# A nanobody against a Micromonospora carrier domain

Let me start with a phenylalanine. It sat in a helix near the beginning of our target, a large, oily ring with one aspartate just before it and another a turn further on. The target was a carrier domain-containing protein from Micromonospora, and the binder was a nanobody of 122 residues.

Here is the target sequence: MDDIERAIHDFIADVLLEGEDISFDERTPLLEHRLIDSLNVEELIAFVESTYSITLSDWPHSKWETIQNMAGLIRAHSPTISGGRHAQNRRHA

And here is the starting nanobody: QVQLVESGGGVVQAGGSLRLSCAASGSISSVHVMAWYRQAPGNVRRLVAAIFRRSGSTNYEDSVRGRFTISRDNAENTVSLQMNSLKPEDTAIYYCNVFFRSAETGRILNSWGQGTQVTVSS

Computed backbone of the complex, before any changes:
Amino acid sequence: MDDIERAIHDFIADVLLEGEDISFDERTPLLEHRLIDSLNVEELIAFVESTYSITLSDWPHSKWETIQNMAGLIRAHSPTISGGRHAQNRRHA
Amino acid sequence: QVQLVESGGGVVQAGGSLRLSCAASGSISSVHVMAWYRQAPGNVRRLVAAIFRRSGSTNYEDSVRGRFTISRDNAENTVSLQMNSLKPEDTAIYYCNVFFRSAETGRILNSWGQGTQVTVSS
């Protein structure tokens, strides 16, 4: 996992699951397997949006149903990401 | 409801060190994530470092890894950022952010500090 995926993973594991021994990785569908309920989704969205300056709620769940998918959206659309891309691309459909 | 008090910013020469501190208080059952962000002029605010309460896990922006160290004092809900080997590109307003369980609502919420300026002169 890269730093973005690790940060999201750690938020889910430590904050939302509160250390419950549930195995998951960057490819695990979060809602389909009830890893996260609908209340916790709002908290996860708030974390991602505040951390990476992205409006995740503008995409349907199918675009970010895994940590890997979320990280992909962040890399493509977040103005905070450096790493050889122009991070000033704005979200437009 | 929740107050964040930041301190430790200032002006320093390249190669120098600073230590930032942030204390959270108010209607808090528990503090789960404490983090530092920074915003340079004309740029968006971005994560510098975060520390998680349960695991003690830390996350760092690549450009500060090995130079900055985040730490927390769980008894006082205080997070610190030790910044060593400072460079002019570290110049920014540094913001404290916490994710906490509200004593009033039981929900996980976040709060931001007012920001503290760090200026590194070459």

Every structure and every effect on binding that I describe was inferred by computation, and none was observed in an experiment. A script chose the mutations, making each mutant from the best design so far, which I will call the current lead. Residues are numbered sequentially along each chain, without an antibody numbering scheme.

## The CDR3 and CDR2 loops

The starting nanobody could not be placed on the target with confidence. Its first mutant was I108H, in CDR3, and predicted affinity went down. This mutation exchanged a branched hydrocarbon for a polar ring. Losing hydrophobic character may have been the cost, but neither design had a reliable pose, so there were no contacts to check that idea against.

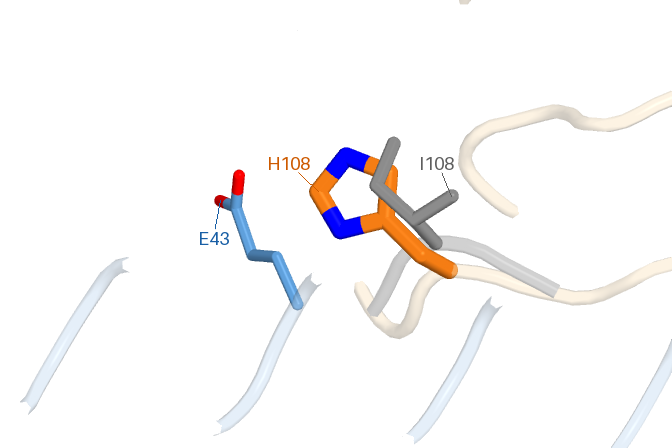
I108H near the target's E43, with the old binder laid onto the new pose, the old side chain in gray, the new one in orange and the target residue in blue. Only one of the repeated predictions is pictured each time, with dashes for its possible hydrogen bonds; the text goes by what most predictions agree on, which may be fewer bonds.

For R107S, one position earlier in CDR3, the binding outlook was likely negative. A long, positive side chain became a short, neutral one. The target was rich in acidic residues, so giving up a positive charge might have mattered, although the placement of the binder remained too uncertain to say.

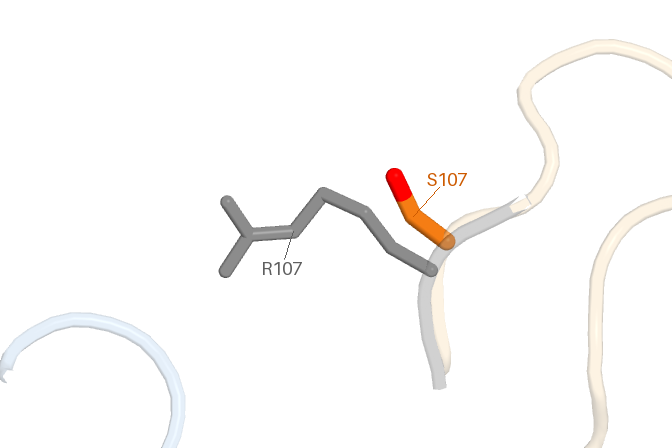
R107S, with the old binder laid onto the new pose and no target residue close enough to be drawn.

The binder bearing S57E, in CDR2, was predicted to underperform the current lead. Here a small hydroxyl side chain gave way to a longer, negative one. Again no dependable pose emerged, and repulsion from an acidic target was only a plausible guess.

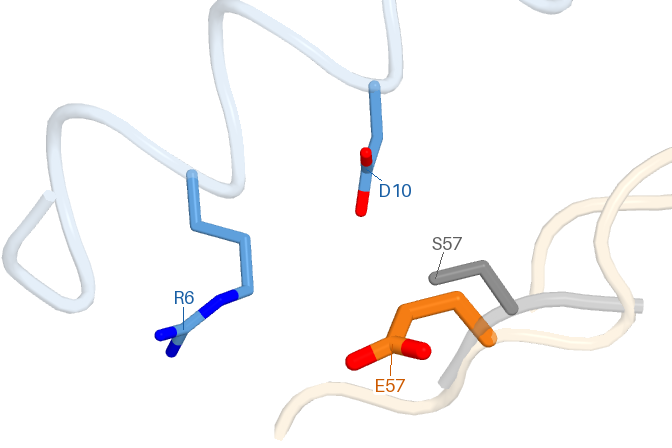
S57E beside the target's R6 and D10.

With F52M, also in CDR2, the modelled complex seemed more loosely bound. Methionine kept the position hydrophobic but replaced a flat, rigid ring with a flexible chain. That suggested shape mattered here, even though the binder still had no settled position on the target.

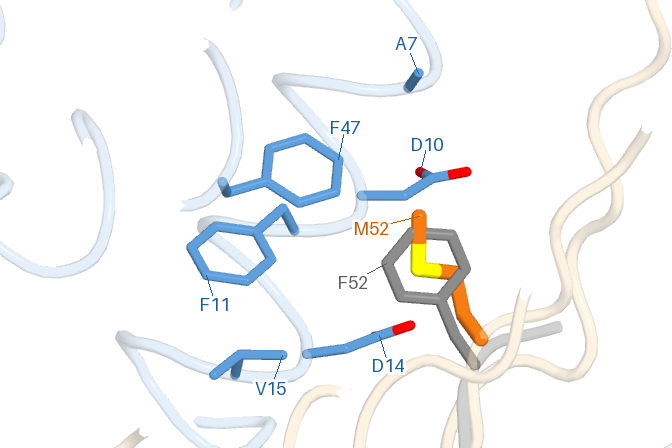
F52M among the target's A7, D10, F11, D14, V15 and F47.

Back in CDR3, we came to R101K, which neither helped nor hurt predicted binding. Arginine and lysine are both long and positive, so the chemistry changed little. The pose stayed unresolved, and the starting design remained the current lead.

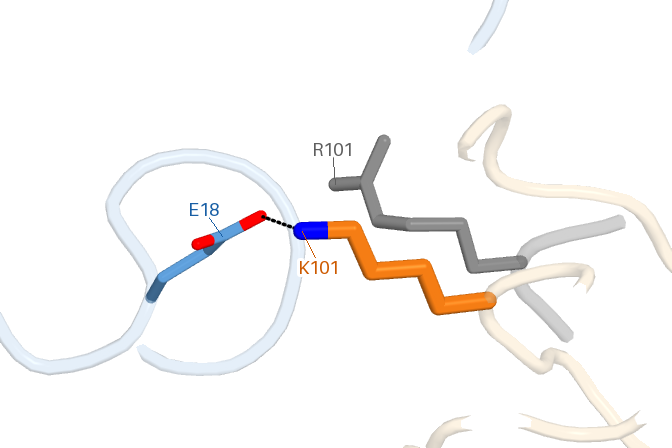
R101K beside the target's E18.

Predicted affinity for the I108L mutant went up. The nanobody now took a credible pose, with its L108 resting against the target's F11, the phenylalanine I began with, as well as V15 and E43. Notice how small the change was: leucine and isoleucine have the same atoms, but leucine branches one carbon further from the backbone. That shape presumably fitted the largely hydrophobic patch better than either isoleucine or histidine. This mutant became the current lead.

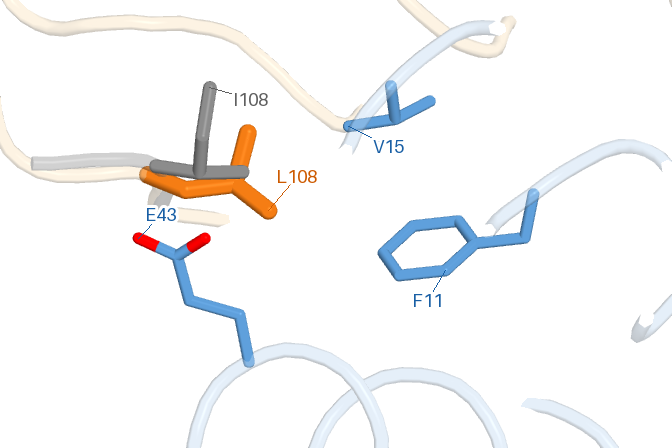
I108L with the target's F11, V15 and E43.

## Around the target's phenylalanines and aspartates

The binder bearing R54P + F99Y performed about like the current lead in the predictions. In CDR2, R54 had lain against the target's D14 and G19, whereas proline reached only D14. In CDR3, F99 had touched the target's F47, and tyrosine touched both F47 and F11. The binder's F52 also picked up the target's A7. Gains and losses may have cancelled, or both mutations may have been harmless. Neither was carried forward.

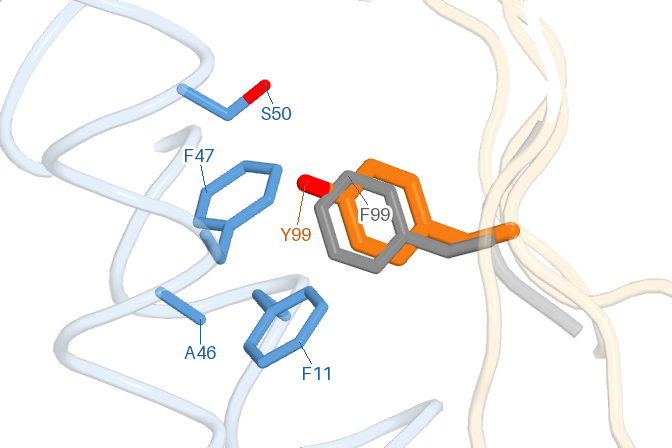
F99Y with the target's F11, A46, F47 and S50.

With F99L, the complex was predicted to be more loosely bound. The binder's F99 had met the target's F47, one aromatic residue against another, and with leucine the pose became uncertain. The likely reading was that a smaller, nonaromatic side chain could not cover the same surface.

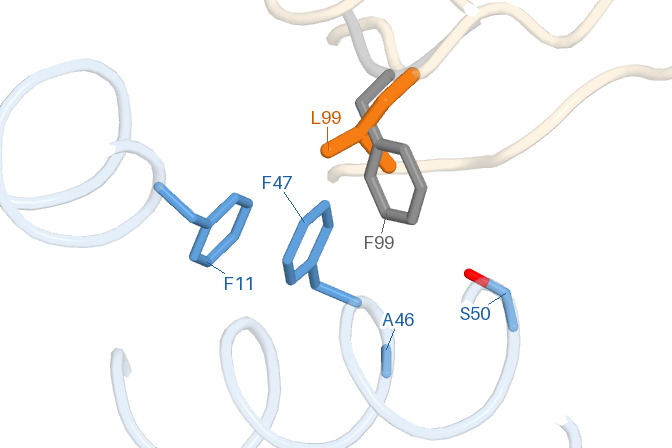
F99L with the target's F11, A46, F47 and S50.

Binding was then computed for S57D, and this mutation hurt it. The binder's S57 had formed a hydrogen bond to the target's D10, while the mutant could no longer be placed reliably. A serine hydroxyl can donate a hydrogen bond to a carboxylate, but a charged aspartate cannot, and would repel it instead. The same reasoning could account for S57E earlier.

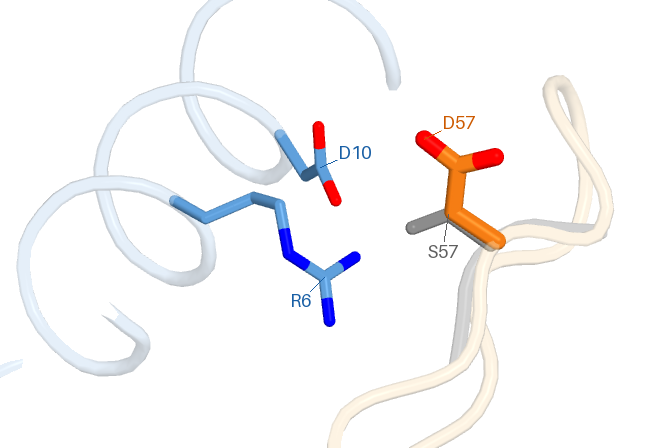
S57D beside the target's R6 and D10.

Predicted affinity fell for H32W, in CDR1. Histidine had leaned on the target's V15, and tryptophan left the nanobody without a trustworthy pose. You might expect a larger hydrophobic surface to suit a valine, but the double ring was perhaps too bulky for this spot.

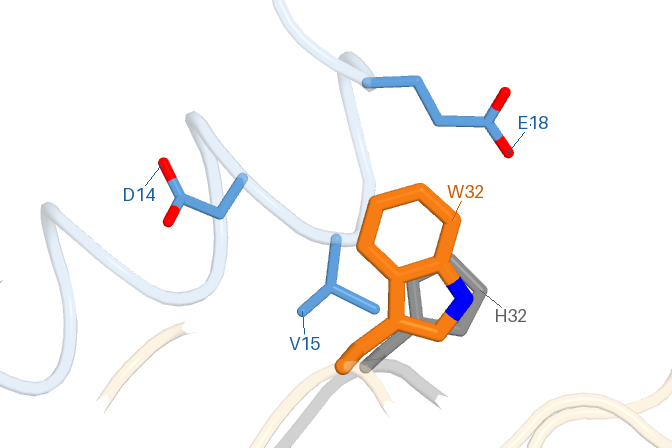
H32W near the target's D14, V15 and E18.

For F52R, the predicted binding outlook was strongly negative. The binder's F52 had nestled against the target's D10, F11 and D14, and with arginine no convincing pose remained. Those aspartates might look like an invitation to a positive charge. Between them, however, lay the ring of F11, and I would infer that covering it with a nonpolar face was worth more than any salt bridge on offer.

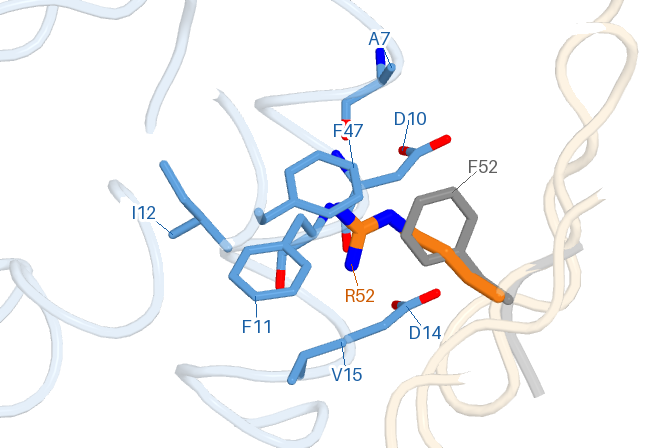
F52R, with the mutant laid onto the earlier design's pose, among target residues including D10, F11, D14, V15 and F47.

The binder bearing F52Y was also predicted to fall short of the current lead. Tyrosine kept the ring that had lain on the target's D10, F11 and D14 and added only a hydroxyl, yet confidence in the pose was lost. There may have been no room for that group, or no partner to compensate for burying it.

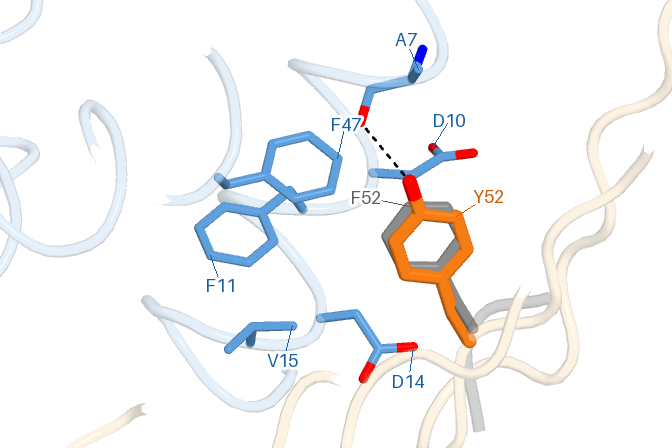
F52Y among the target's A7, D10, F11, D14, V15 and F47.

With L108Y, the modelled complex seemed far more loosely bound. Leucine had fitted against the target's F11, V15 and E43, and tyrosine left the binder's placement in doubt again. Taken with histidine and isoleucine, this pointed to a position selective for shape, where leucine suited the space and polar rings did not.

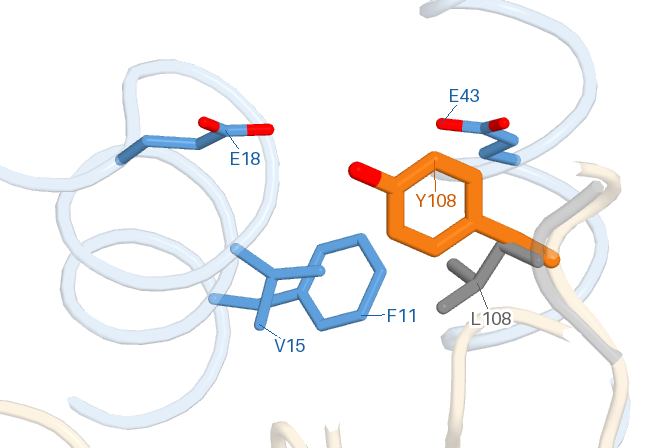
L108Y, with the mutant laid onto the earlier design's pose, near the target's F11, V15, E18 and E43.

## CDR2 along the target's first helix

Next we came to N59L, in CDR2, which helped predicted binding. Asparagine had only grazed the target's D3, R6 and A7, whereas leucine settled onto A7. An alanine offers just a methyl group, so a hydrocarbon was probably a better partner for it than a polar amide. Elsewhere, the backbone of the binder's T58 gained a hydrogen bond to the target's R6, while the binder's L47 lost contact with the target's T51. The current lead now carried N59L + I108L.

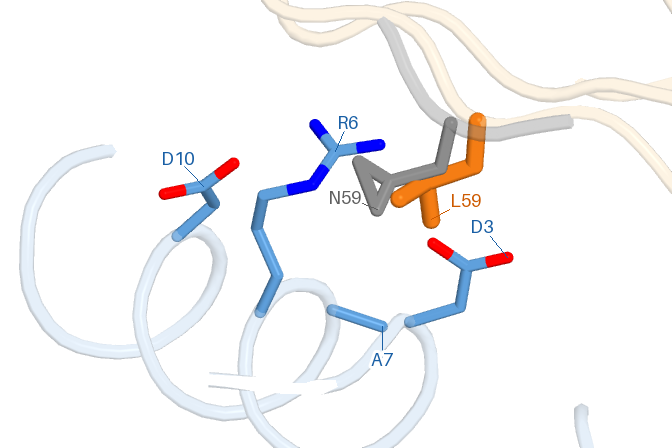
N59L with the target's D3, R6, A7 and D10.

Predicted affinity for the T58P mutant stayed about the same. Proline kept the backbone hydrogen bond to the target's R6, as one might expect for a bond that did not use the side chain. The binder's R53 gained a backbone hydrogen bond to the target's D14, and its L59 reached the target's R6, but its S57 lost the bond to D10. These changes apparently balanced out, and threonine was retained.

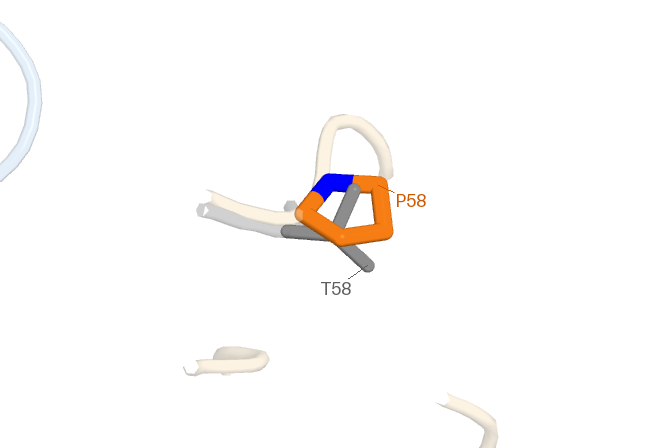
T58P, with no target residue close enough to be drawn.

The binder bearing F52H + R107L underperformed the current lead in the predictions, and it adopted a different pose. F52 had covered the target's D10, F11, D14 and V15, whereas histidine lay against the target's loop residue E18 and formed a hydrogen bond to it. In CDR3, R107 had just brushed the target's L39 and E42, and leucine found no consistent partner. Both positions had fared poorly when mutated singly to other residues, so I cannot assign the loss to either one.

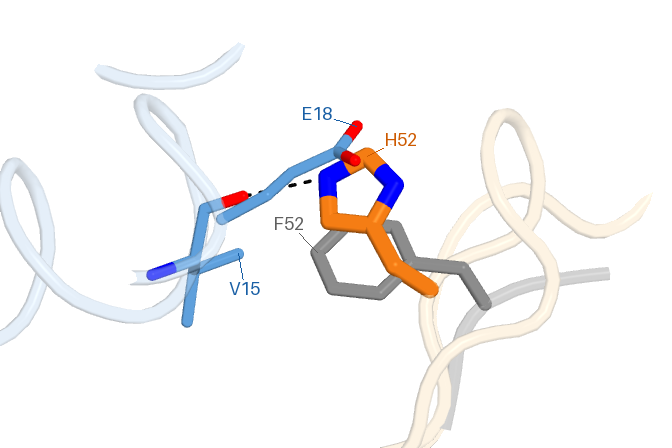
F52H near the target's V15 and E18, with the old binder laid onto the new pose.

## CDR1 and the hydrophobic patch

With V33Y, in CDR1, the modelled complex seemed more tightly bound. Valine had touched the target's F11, while the longer tyrosine reached F47, and the pose shifted. The binder's H32 gained contact with the target's E18. In the framework, V44 met the target's S53, and R45 made a backbone hydrogen bond to it. In exchange, the binder's R54 and S55 lost their backbone hydrogen bonds to the target's D14, and R54 no longer rested against it. The aromatic contact and the new seating presumably outweighed those losses, and V33Y joined the current lead.

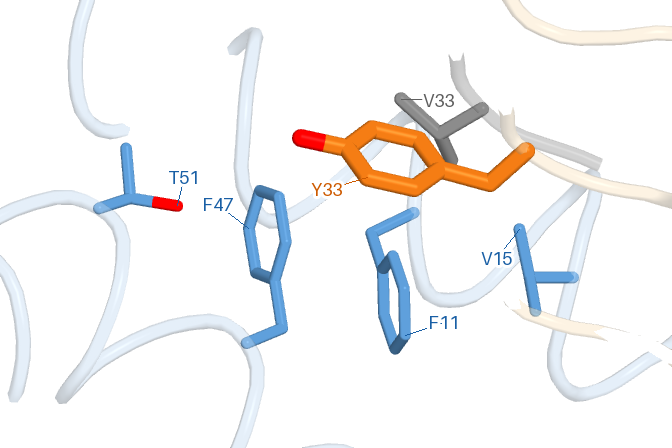
V33Y with the target's F11, V15, F47 and T51.

Binding was computed for H32L + F99W, and the pair improved it. Leucine kept histidine's contacts with the target's V15 and E18. The binder's F99 by now touched the target's F11, E43, A46 and F47, and tryptophan held all of these while extending to V15. The binder's R54 and S55 renewed contact with the target's D14, and its R65 formed a salt bridge with the target's D3. Meanwhile, the binder's Y37 and W112 left the target's S50, and its N110 lost a hydrogen bond to E43.

Fuller coverage of the hydrophobic patch was a reasonable explanation, but neither mutation was tried alone, so the credit belonged to the pair. Both were carried into the current lead.

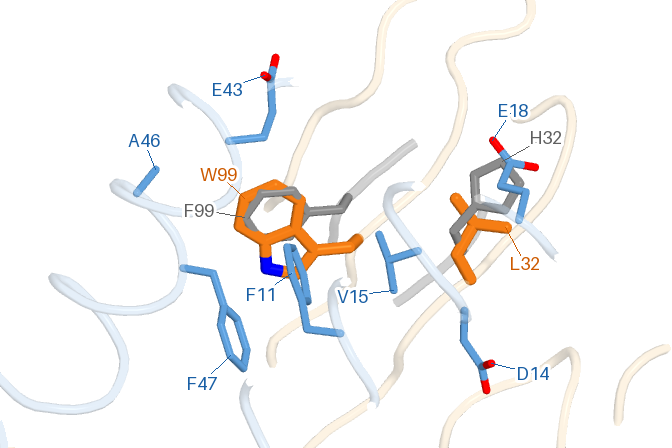
H32L + F99W with the target's F11, D14, V15, E18, E43, A46 and F47.

Predicted affinity for the Y33V mutant, which restored the original valine, went down sharply. Where tyrosine had pressed against the target's F47, valine only skimmed F11 and V15. Other binder residues suffered too: L32 lost the target's E18, and W99 lost the target's E43. This single mutation suggested that tyrosine both made its own contact and helped hold those side chains in place, so Y33 stayed.

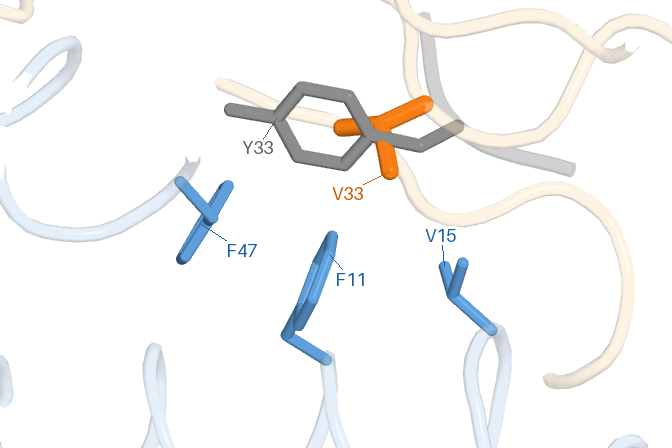
Y33V with the target's F11, V15 and F47.

## The whole interface

The best design overall carried H32L + V33Y + N59L + F99W + I108L. It was predicted to bind far better than the starting nanobody, and its interface was modelled with confidence.

Here is its sequence: QVQLVESGGGVVQAGGSLRLSCAASGSISSVLYMAWYRQAPGNVRRLVAAIFRRSGSTLYEDSVRGRFTISRDNAENTVSLQMNSLKPEDTAIYYCNVWFRSAETGRLLNSWGQGTQVTVSS

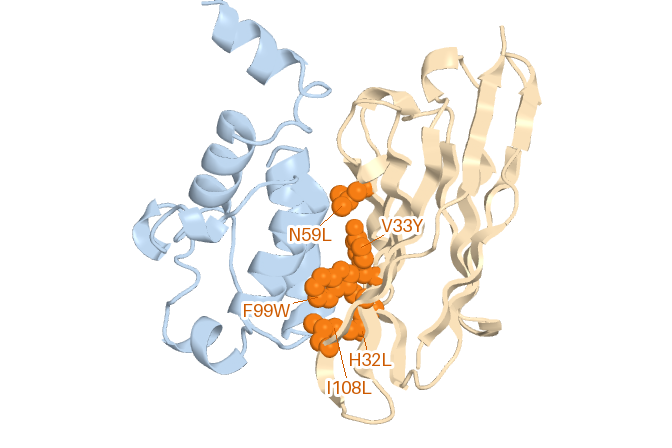
The whole final complex, with the target in pale blue, the binder in pale orange and the side chains that differ from the start as orange spheres.

So what did this target want from a binder? Above all, the predictions favored well-fitted hydrophobic cover for its F11, V15 and F47, supplied by all three CDRs. On the binder, that meant phenylalanine at 52, leucine at 108 and a tyrosine at 33 to reach the target's F47. They also favored an aromatic residue at 99, with tryptophan doing best in partnership with leucine at 32, and a leucine at 59 against the target's A7.

Around that core, the favored design met an acidic rim with hydrogen bond donors and positive charges. The binder's S57 and S55 bonded to the target's D10 and D14, respectively, and its R101 and R65 formed salt bridges with the target's E18 and D3. Framework residues Y37, V44, R46 and L47 extended the interface over the target's T51, P79 and T80, although no mutation tested their importance.

As for what to avoid in the binder, the predictions went against an acid at 57, tryptophan at 32, leucine at 99 and serine at 107, and against every alternative tried to F52 and L108. The heaviest predicted penalties came from arginine at 52, tyrosine at 108 and a return to valine at 33. What they favored was a closely fitted, largely nonpolar centre, with complementary charges kept to the rim.